Substitutions in a nanobody modelled against ribosomal protein bS6

The target was the small ribosomal subunit protein bS6 from Sediminispirochaeta: MRTYELTTIFKMSDEEFSKGKEFVSAELEKAGATIKSQEDKGIREFAYPIKKEKRGRYLYLETELNPAKVIDLERAFLLSDSVLKFLFVKKES

The starting binder was this nanobody: DVQLQESGGGLVQAGGSLRLSCAASGSVSRFDFMGWWRQAPGKEREFVARIFADRGTDLADSVKGRFTISIDSAENTLALQMNRLKPEDTAVYYCFAFDDGAYWGQGTQVTVSS

Predicted structure:
């Protein structure tokens, strides 16, 4: 188990944000992860449009998960219409 | 492929200031955010600060009020102004940039002596 900072970016409507947050939480739970914290960083403009979206809503999470599961989570997020972008940053010990 | 190069690290006494710079081989305007992470010996790498494309900023609680992150578009650099430095700020500081990929610099050492 290692600690990761997970950046997730969703469509900005409250409905799409809630749907995307629930999806991410469900996938993390399936991977056996523990969400230590999460923080809504609000709506921000992209440098370039993503899937025709000029802005997105950022959610930052601190999560503990098995590093071997990160690839599976990344694949699930890439295939999702609910997550515009994501980034895992491992907090190395 | 983007390359990031940090500079400005060094030795400074507690209470002092340093300014870190990060030069990017591509335009700094292309990224959704850039930022700084740090790692002290034997500790986890930790978030310090990030600046978004809209120039909003996010700083770790431990550095709020002391550190300022900025982008200089004319110099094509990311900067971290570090004031009122403490020994616990001693670490290797890494420049970071994100668009569709994630890019890390090689790091610059900051050492704060008491």
């Amino acid at each position: 188990m290692r600690t990761y900072e997970l950046t997730t970016i969703f469509k900005m409507s409250d409905e799409e944000f809630s749907k995307g947050k629930e999806f991410v939480s469900a996938e993390l739970e399936k991977a056996g992860a523990t969400i230590k914290s999460q923080e809504d960083k609000g709506i921000r403009e992209f440098a370039y449009p993503i899937k025709k979206e000029k802005r997105g809503r950022y959610l930052y999470l601190e999560t503990e998960l098995n590093p071997a599961k990160v690839i599976d989570l990344e694949r699930a997020f890439l295939l999702s219409d609910s997550v515009l972008k994501f980034l895992f940053v491992k907090k190395e010990s | 492929d983007v390359q990031l190069q940090e500079s400005g690290g060094g030795l400074v006494q507690a209470g002092g200031s340093l300014r870190l710079s990060c030069a990017a081989s591509g335009s700094v305007s292309r990224f959704d955010f850039m930022g700084w992470w740090r790692q002290a010996p034997g500790k986890e790498r930790e978030f310090v600060a990030r600046i978004f494309a809209d120039r909003g900023t996010d700083l770790a609680d431990s550095v709020k009020g002391r550190f300022t992150i900025s982008i200089d578009s004319a110099e094509n650099t990311l900067a971290l102004q570090m004031n009122r430095l403490k020994p616990e700020d001693t670490a290797v500081y890494y420049c970071f940039a994100f668009d569709d990929g994630a890019y890390w610099g090689q790091g610059t050492q900051v050492t704060v002596s008491s």

The site lay mostly on the target's strands, where Ile9, Tyr58, Tyr60, Leu87 and Val89 offered nonpolar or aromatic surface among the charges of Glu5, Lys41, Arg44 and Lys85. It extended into loops around Ala47 and Glu92. The nanobody approached with all three CDR loops and part of its framework. Residues are numbered sequentially along each chain, without an antibody numbering scheme.

Every structure here, and every gain or loss of binding, came from computation rather than measurement. Each design was made from the best one so far, called the baseline, and compared with it.

With aspartate in place of Ser29 in CDR1, predicted binding improved. Both side chains only grazed the target's Ala47, and the binder's Asp32 lost its hydrogen bond to the backbone of that residue. These contacts did not explain the gain, although an added negative charge may have suited a site with several basic residues. Asp29 was carried forward into the baseline.

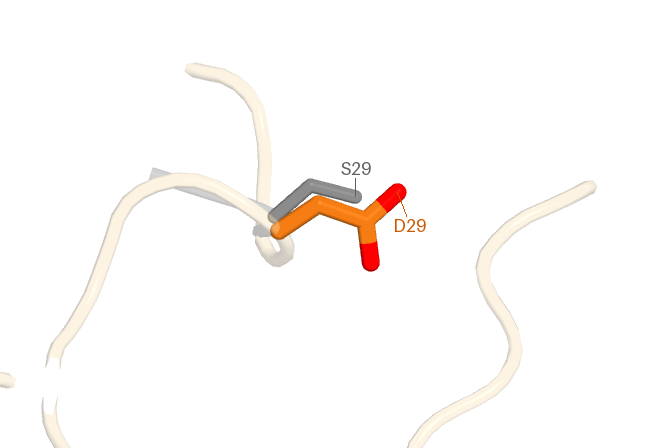
Aspartate in place of Ser29, with the old side chain gray and the new one orange; target residues, blue in the close-ups, are too distant to be drawn here. In every panel, a dashed line is a polar contact in that particular model; the description keeps to bonds found in a majority of the models.

A design with glycine in place of Ala53 in CDR2 was built from that baseline, and it was predicted to be a far weaker binder. The alanine had rested against the target's Ala47, whereas the glycine design could not be placed on the target with confidence. Removing a methyl group takes away packing surface and also frees the backbone, and either effect could have unsettled the loop. Ala53 stayed.

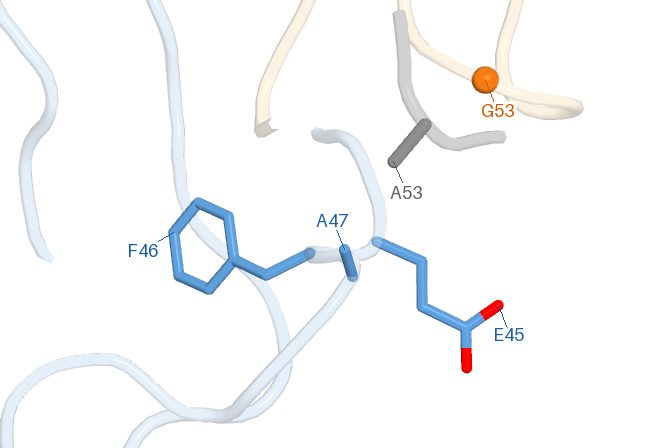
Glycine in place of Ala53, laid onto the baseline's pose, beside target Glu45, Phe46 and Ala47.

Against the target, the design with glutamate in place of Asp58 in CDR2 performed worse than the baseline in the predictions. Like aspartate, glutamate lay against the target's Lys41 and formed a salt bridge with it. Elsewhere, the binder's Asp32 recovered its hydrogen bond to the backbone of target Ala47, while its Arg50 lost its packing on target Tyr60. Keeping the charge was evidently not enough, perhaps because the longer side chain shifted how CDR2 sat. The substitution was dropped.

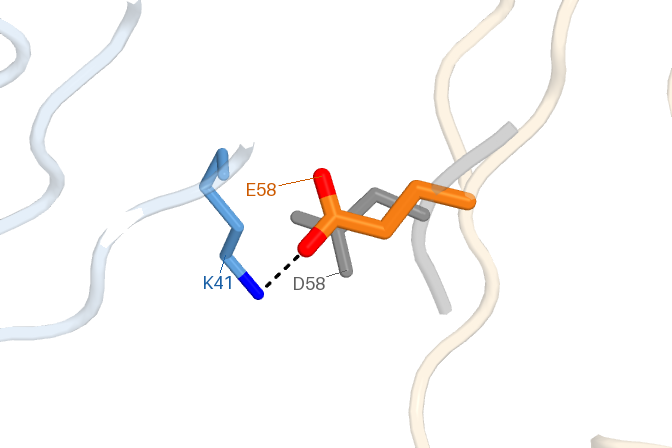
Glutamate in place of Asp58, with target Lys41.

For glutamate in place of Asp54, also in CDR2, the computed verdict was much worse. The aspartate had packed against the target's Arg44 and paired with its charge, but the glutamate design had no reliable docked position. The two acids differ by just a methylene group, which suggested that this part of the loop depended on the reach and geometry of the shorter one. Asp54 was retained.

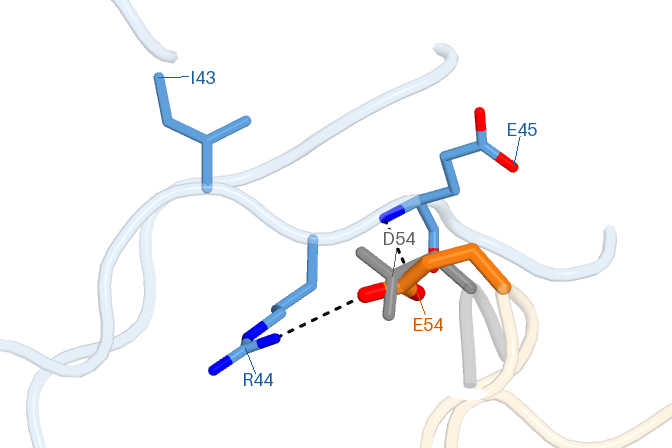
Glutamate in place of Asp54, near target Ile43, Arg44 and Glu45.

In the next design, methionine in place of Phe52 in CDR2 sharply lowered predicted binding. The phenylalanine had lain against the target's Arg44 and Tyr58, and without it the modelled arrangement of the complex became uncertain. An aromatic ring presents a flat, rigid face that suits both arginine and tyrosine. Methionine is hydrophobic too, but its flexible chain probably could not supply that shape, and the baseline kept its phenylalanine.

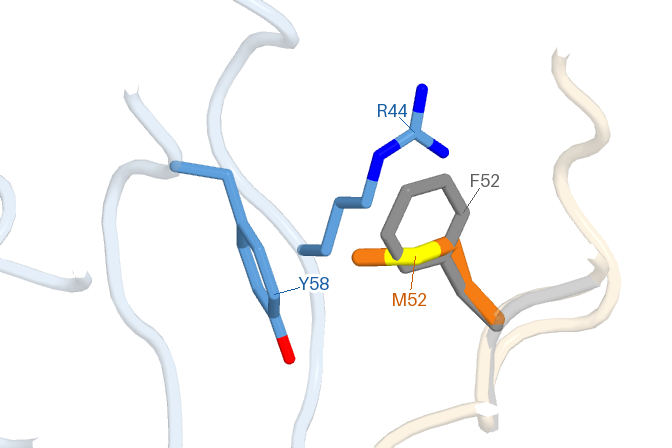
Methionine in place of Phe52, superimposed on the baseline's pose, with target Arg44 and Tyr58.

With tyrosine in place of Phe98 in CDR3, binding was predicted to weaken greatly. The phenylalanine had packed against the target's Lys85 and Leu87, while the tyrosine design yielded no trustworthy model of the complex. Tyrosine adds a hydroxyl at the tip of the ring, and burying such a group without a hydrogen-bonding partner is costly. That was a plausible cause, though no dependable structure was available to check it. The baseline was unchanged.

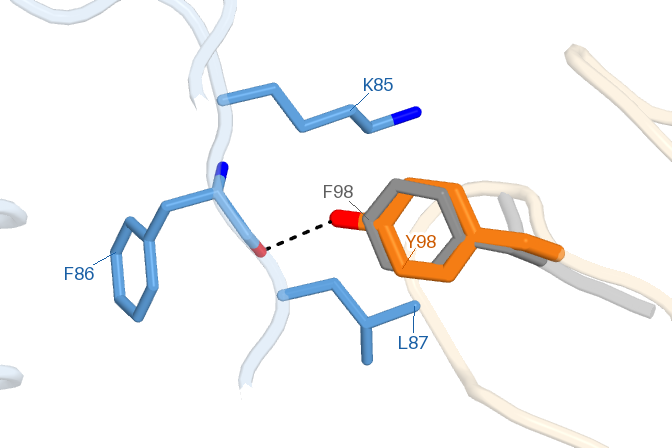
Tyrosine in place of Phe98, near target Lys85, Phe86 and Leu87.

The design with serine in place of Ala53 was also built from the baseline, and it came out as a much weaker binder in the computation. Serine preserved the packing on the target's Ala47 and added a hydrogen bond to the backbone of target Glu45, so the contacts alone did not account for the loss. A hydroxyl must give up water to enter an interface, and the new bond may not have repaid that cost. Together with the glycine result, this pointed to a preference for a small nonpolar side chain, and alanine remained.

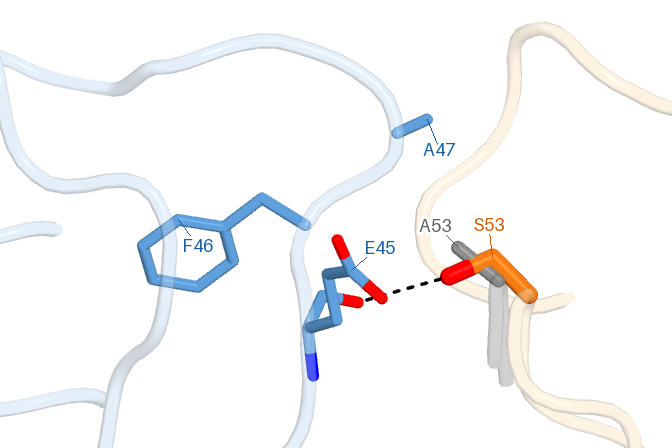
Serine in place of Ala53, beside target Glu45, Phe46 and Ala47.

Against the target, the design with asparagine in place of Asp58 was predicted to fare far worse than the baseline. The neutral amide lost the salt bridge to the target's Lys41 and only brushed that residue and Tyr60. The binder's Arg50 gained a salt bridge to target Glu5, and its Phe52 gained packing on target Tyr60. In the framework, however, Trp37 lost a hydrogen bond to target Glu5, and Glu44 lost its packing on target Lys91. Since glutamate had cost less than asparagine, charge seemed to matter most at this position, with length also contributing. Asp58 was kept.

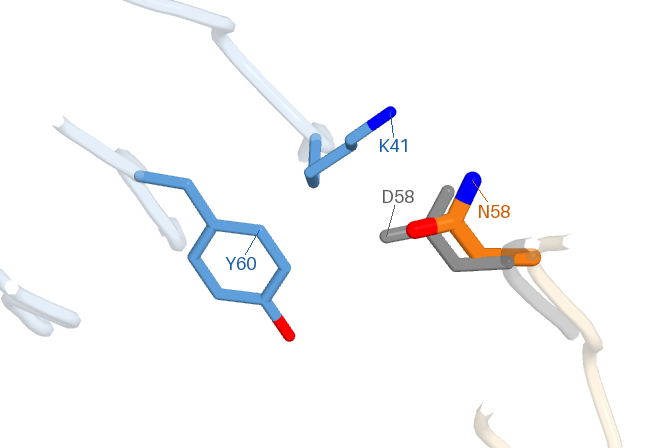
Asparagine in place of Asp58, with target Lys41 and Tyr60.

Glycine in place of Arg55 in CDR2 drew a computed verdict of worse. Neither residue made a steady contact with the target, although the binder's Trp37 lost its hydrogen bond to target Glu5. The cause was probably indirect: glycine next to the existing Gly56 could have made the loop too flexible. This substitution was not carried forward.

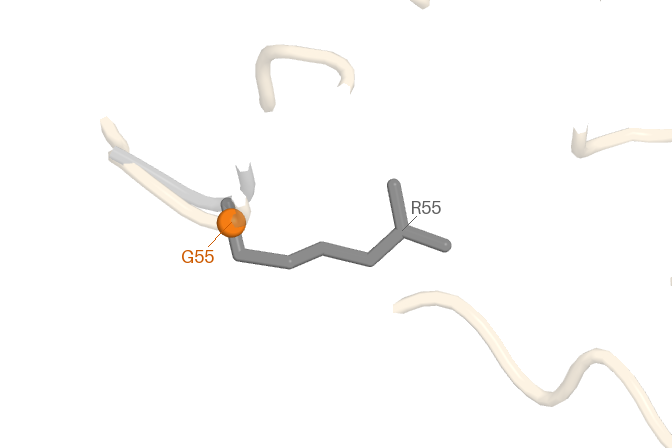
Glycine in place of Arg55, with no target residue near enough to be shown.

In CDR3, glutamine in place of Asp100 lowered predicted binding. The aspartate had formed a salt bridge with the target's Lys85, which glutamine scarcely reached. As at position 58, a neutral amide appeared to be a poor replacement for an acid facing a lysine. Asp100 stayed in the baseline.

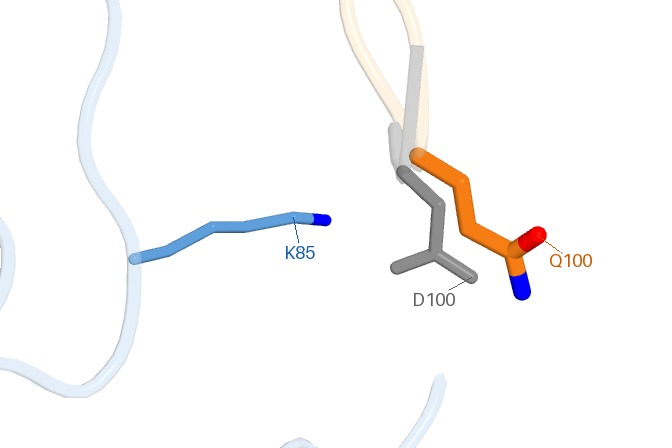
Glutamine in place of Asp100, with target Lys85.

With threonine in place of Gly56 in CDR2, modelled binding weakened. Glycine had made only glancing contact with the target's Arg44, and threonine formed a hydrogen bond to it, but the binder's Asp54 lost its salt bridge to the same arginine. The new bond thus seemed to come at the expense of a more valuable interaction. A branched side chain may also have strained the loop, and glycine was retained.

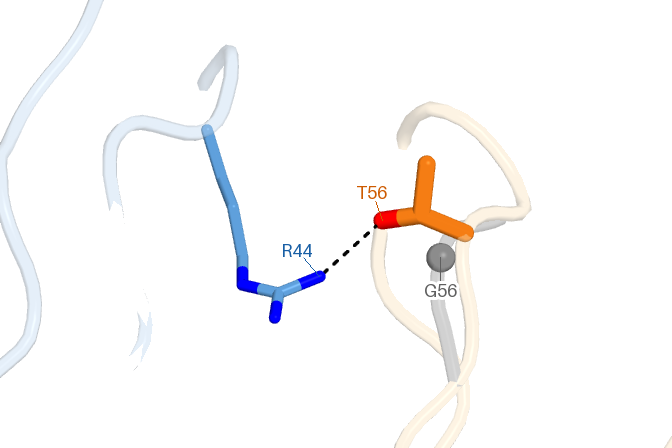
Threonine in place of Gly56, with target Arg44.

A design with isoleucine in place of Phe96 in CDR3 followed, and it was predicted to bind more weakly than the baseline. Phenylalanine had reached the target's Leu87, whereas the shorter isoleucine made no lasting contact. The binder's Asp32 gained packing on target Phe46 and a hydrogen bond to the backbone of Ala47, and its Arg50 traded packing on target Tyr60 for a hydrogen bond to Thr7. These shifts apparently did not make up for the lost nonpolar contact, so Phe96 remained.

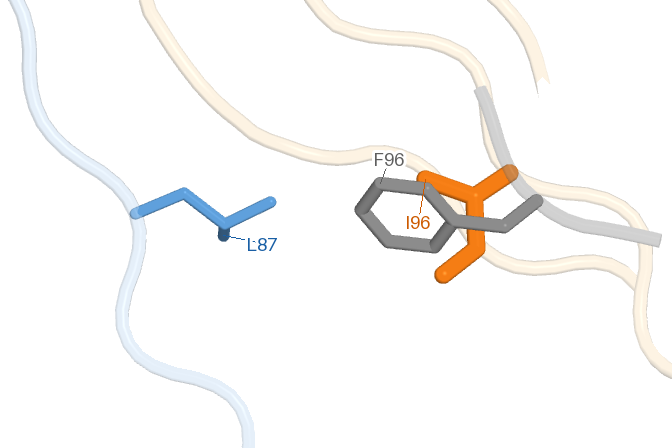
Isoleucine in place of Phe96, with target Leu87.

Against the target, the design with leucine in place of Arg50 in CDR2 did far worse than the baseline in the computation. Arginine had packed on the target's Tyr60, and the leucine design could not be docked convincingly. In some of the other models, including the starting one, this arginine also paired with target Glu5. Leucine has neither the length nor the charge for that role, which may explain the result. Arg50 was kept.

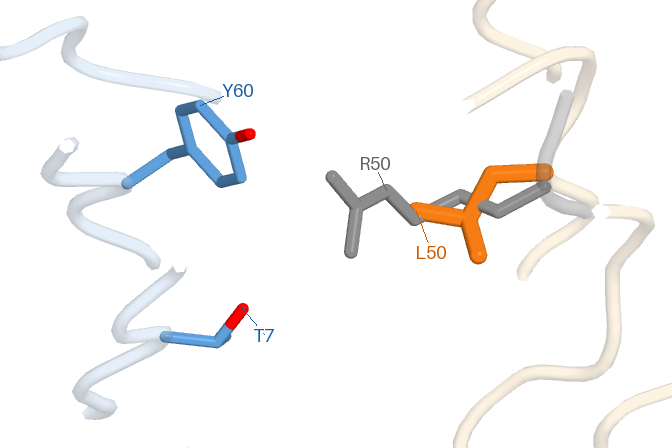
Leucine in place of Arg50, near target Thr7 and Tyr60.

For tryptophan in place of Phe98 in CDR3, the predicted outcome was far better. Tryptophan kept the packing on the target's Lys85 and Leu87 and extended it to Ile9 and Phe86, while the binder's Asp32 gained packing on target Lys85. The broader ring system seemed to cover nonpolar surface that phenylalanine had left unused. This also suggested that tyrosine's difficulty had been the nature or placement of its hydroxyl, since there was room for a larger side chain. Trp98 joined Asp29 in the new baseline.

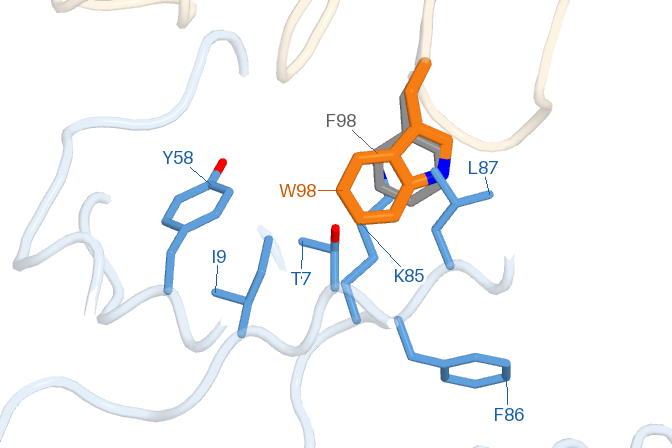
Tryptophan in place of Phe98, among target Thr7, Ile9, Tyr58, Lys85, Phe86 and Leu87.

On this new baseline, serine in place of Ala53 lowered predicted binding. As before, serine packed on the target's Ala47 and made a hydrogen bond to the backbone of target Glu45. The penalty was smaller this time, but its recurrence supported the view that the position preferred a methyl group to a polar one. Alanine was retained.

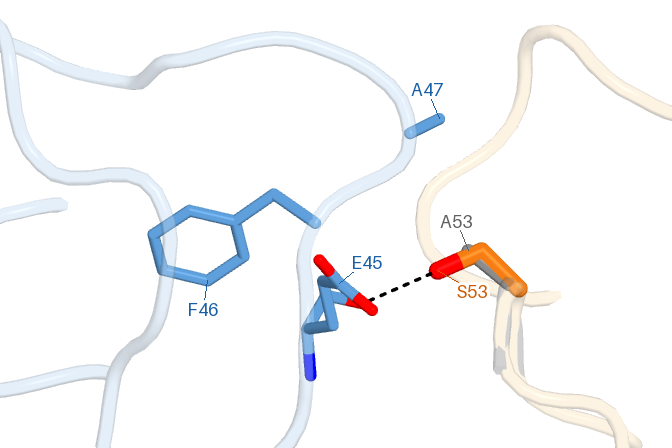
Serine in place of Ala53 in the design carrying Trp98, beside target Glu45, Phe46 and Ala47.

With isoleucine in place of Phe33 in CDR1, computed binding improved. Phenylalanine had only skimmed the target's Thr7 and Leu87, whereas isoleucine packed against target Tyr58. The binder's Asp32 gained packing on target Phe46 and a hydrogen bond to the backbone of Ala47, while losing its packing on Lys85. The binder's Trp37 gained packing on target Val89 but lost its hydrogen bond to Glu5, and its Asp100 lost the salt bridge to target Lys85. The smaller, branched side chain may have let the surfaces settle into a better overall fit despite those losses. Ile33 was carried forward.

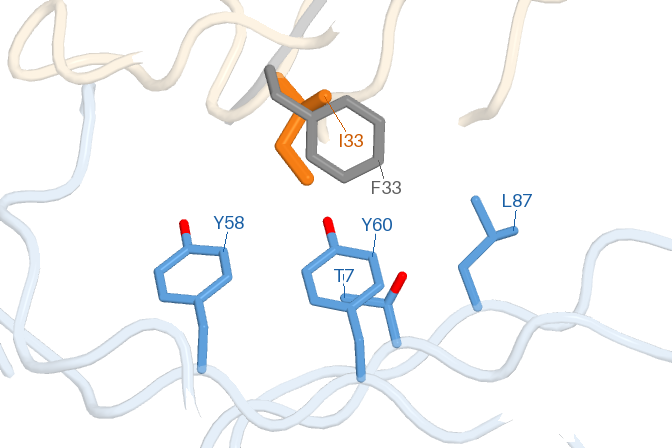
Isoleucine in place of Phe33, among target Thr7, Tyr58, Tyr60 and Leu87.

The best design therefore carried Asp29, Ile33 and Trp98. It was predicted to bind far better than the starting nanobody, and its interface was modelled with confidence.

Its sequence was: DVQLQESGGGLVQAGGSLRLSCAASGSVDRFDIMGWWRQAPGKEREFVARIFADRGTDLADSVKGRFTISIDSAENTLALQMNRLKPEDTAVYYCFAWDDGAYWGQGTQVTVSS

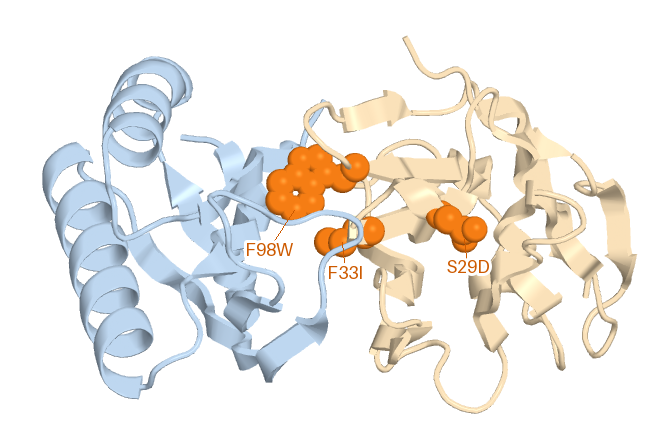
The final complex, with the target pale blue, the binder pale orange and the side chains that differ from the start shown as orange spheres.

Taken together, the predictions favored well-fitted nonpolar side chains on the target's strands. The largest gain came from tryptophan at binder position 98, which finally covered target Thr7, Ile9, Lys85, Phe86 and Leu87. The models also preferred the binder's Phe96 against target Leu87, its Phe52 against Arg44, Tyr58 and Tyr60, its compact Ile33 against Tyr58, and its small Ala53 against Phe46 and Ala47.

Around this packing, they favored short acids at binder positions 54 and 58, facing target Arg44 and Lys41, and arginine at position 50, reaching target Glu5 and Tyr60. Aspartate was also preferred at 29, for unclear reasons, and at 100, although its salt bridge was absent from the final model. The binder's Asp32 paired with target Lys85, and its framework Trp37 and Trp104 packed on target Val89, but these positions were never varied.

The predictions argued against lengthening or neutralizing the CDR2 acids, adding a hydroxyl at 53 or 98, replacing the rings at 52 and 96 with nonaromatic chains, or putting leucine at 50. They also disfavored glycine at 53 or 55 and threonine at 56. On this target, a new hydrogen bond was no assurance of better predicted binding, and the gains that contacts could explain came with better packing.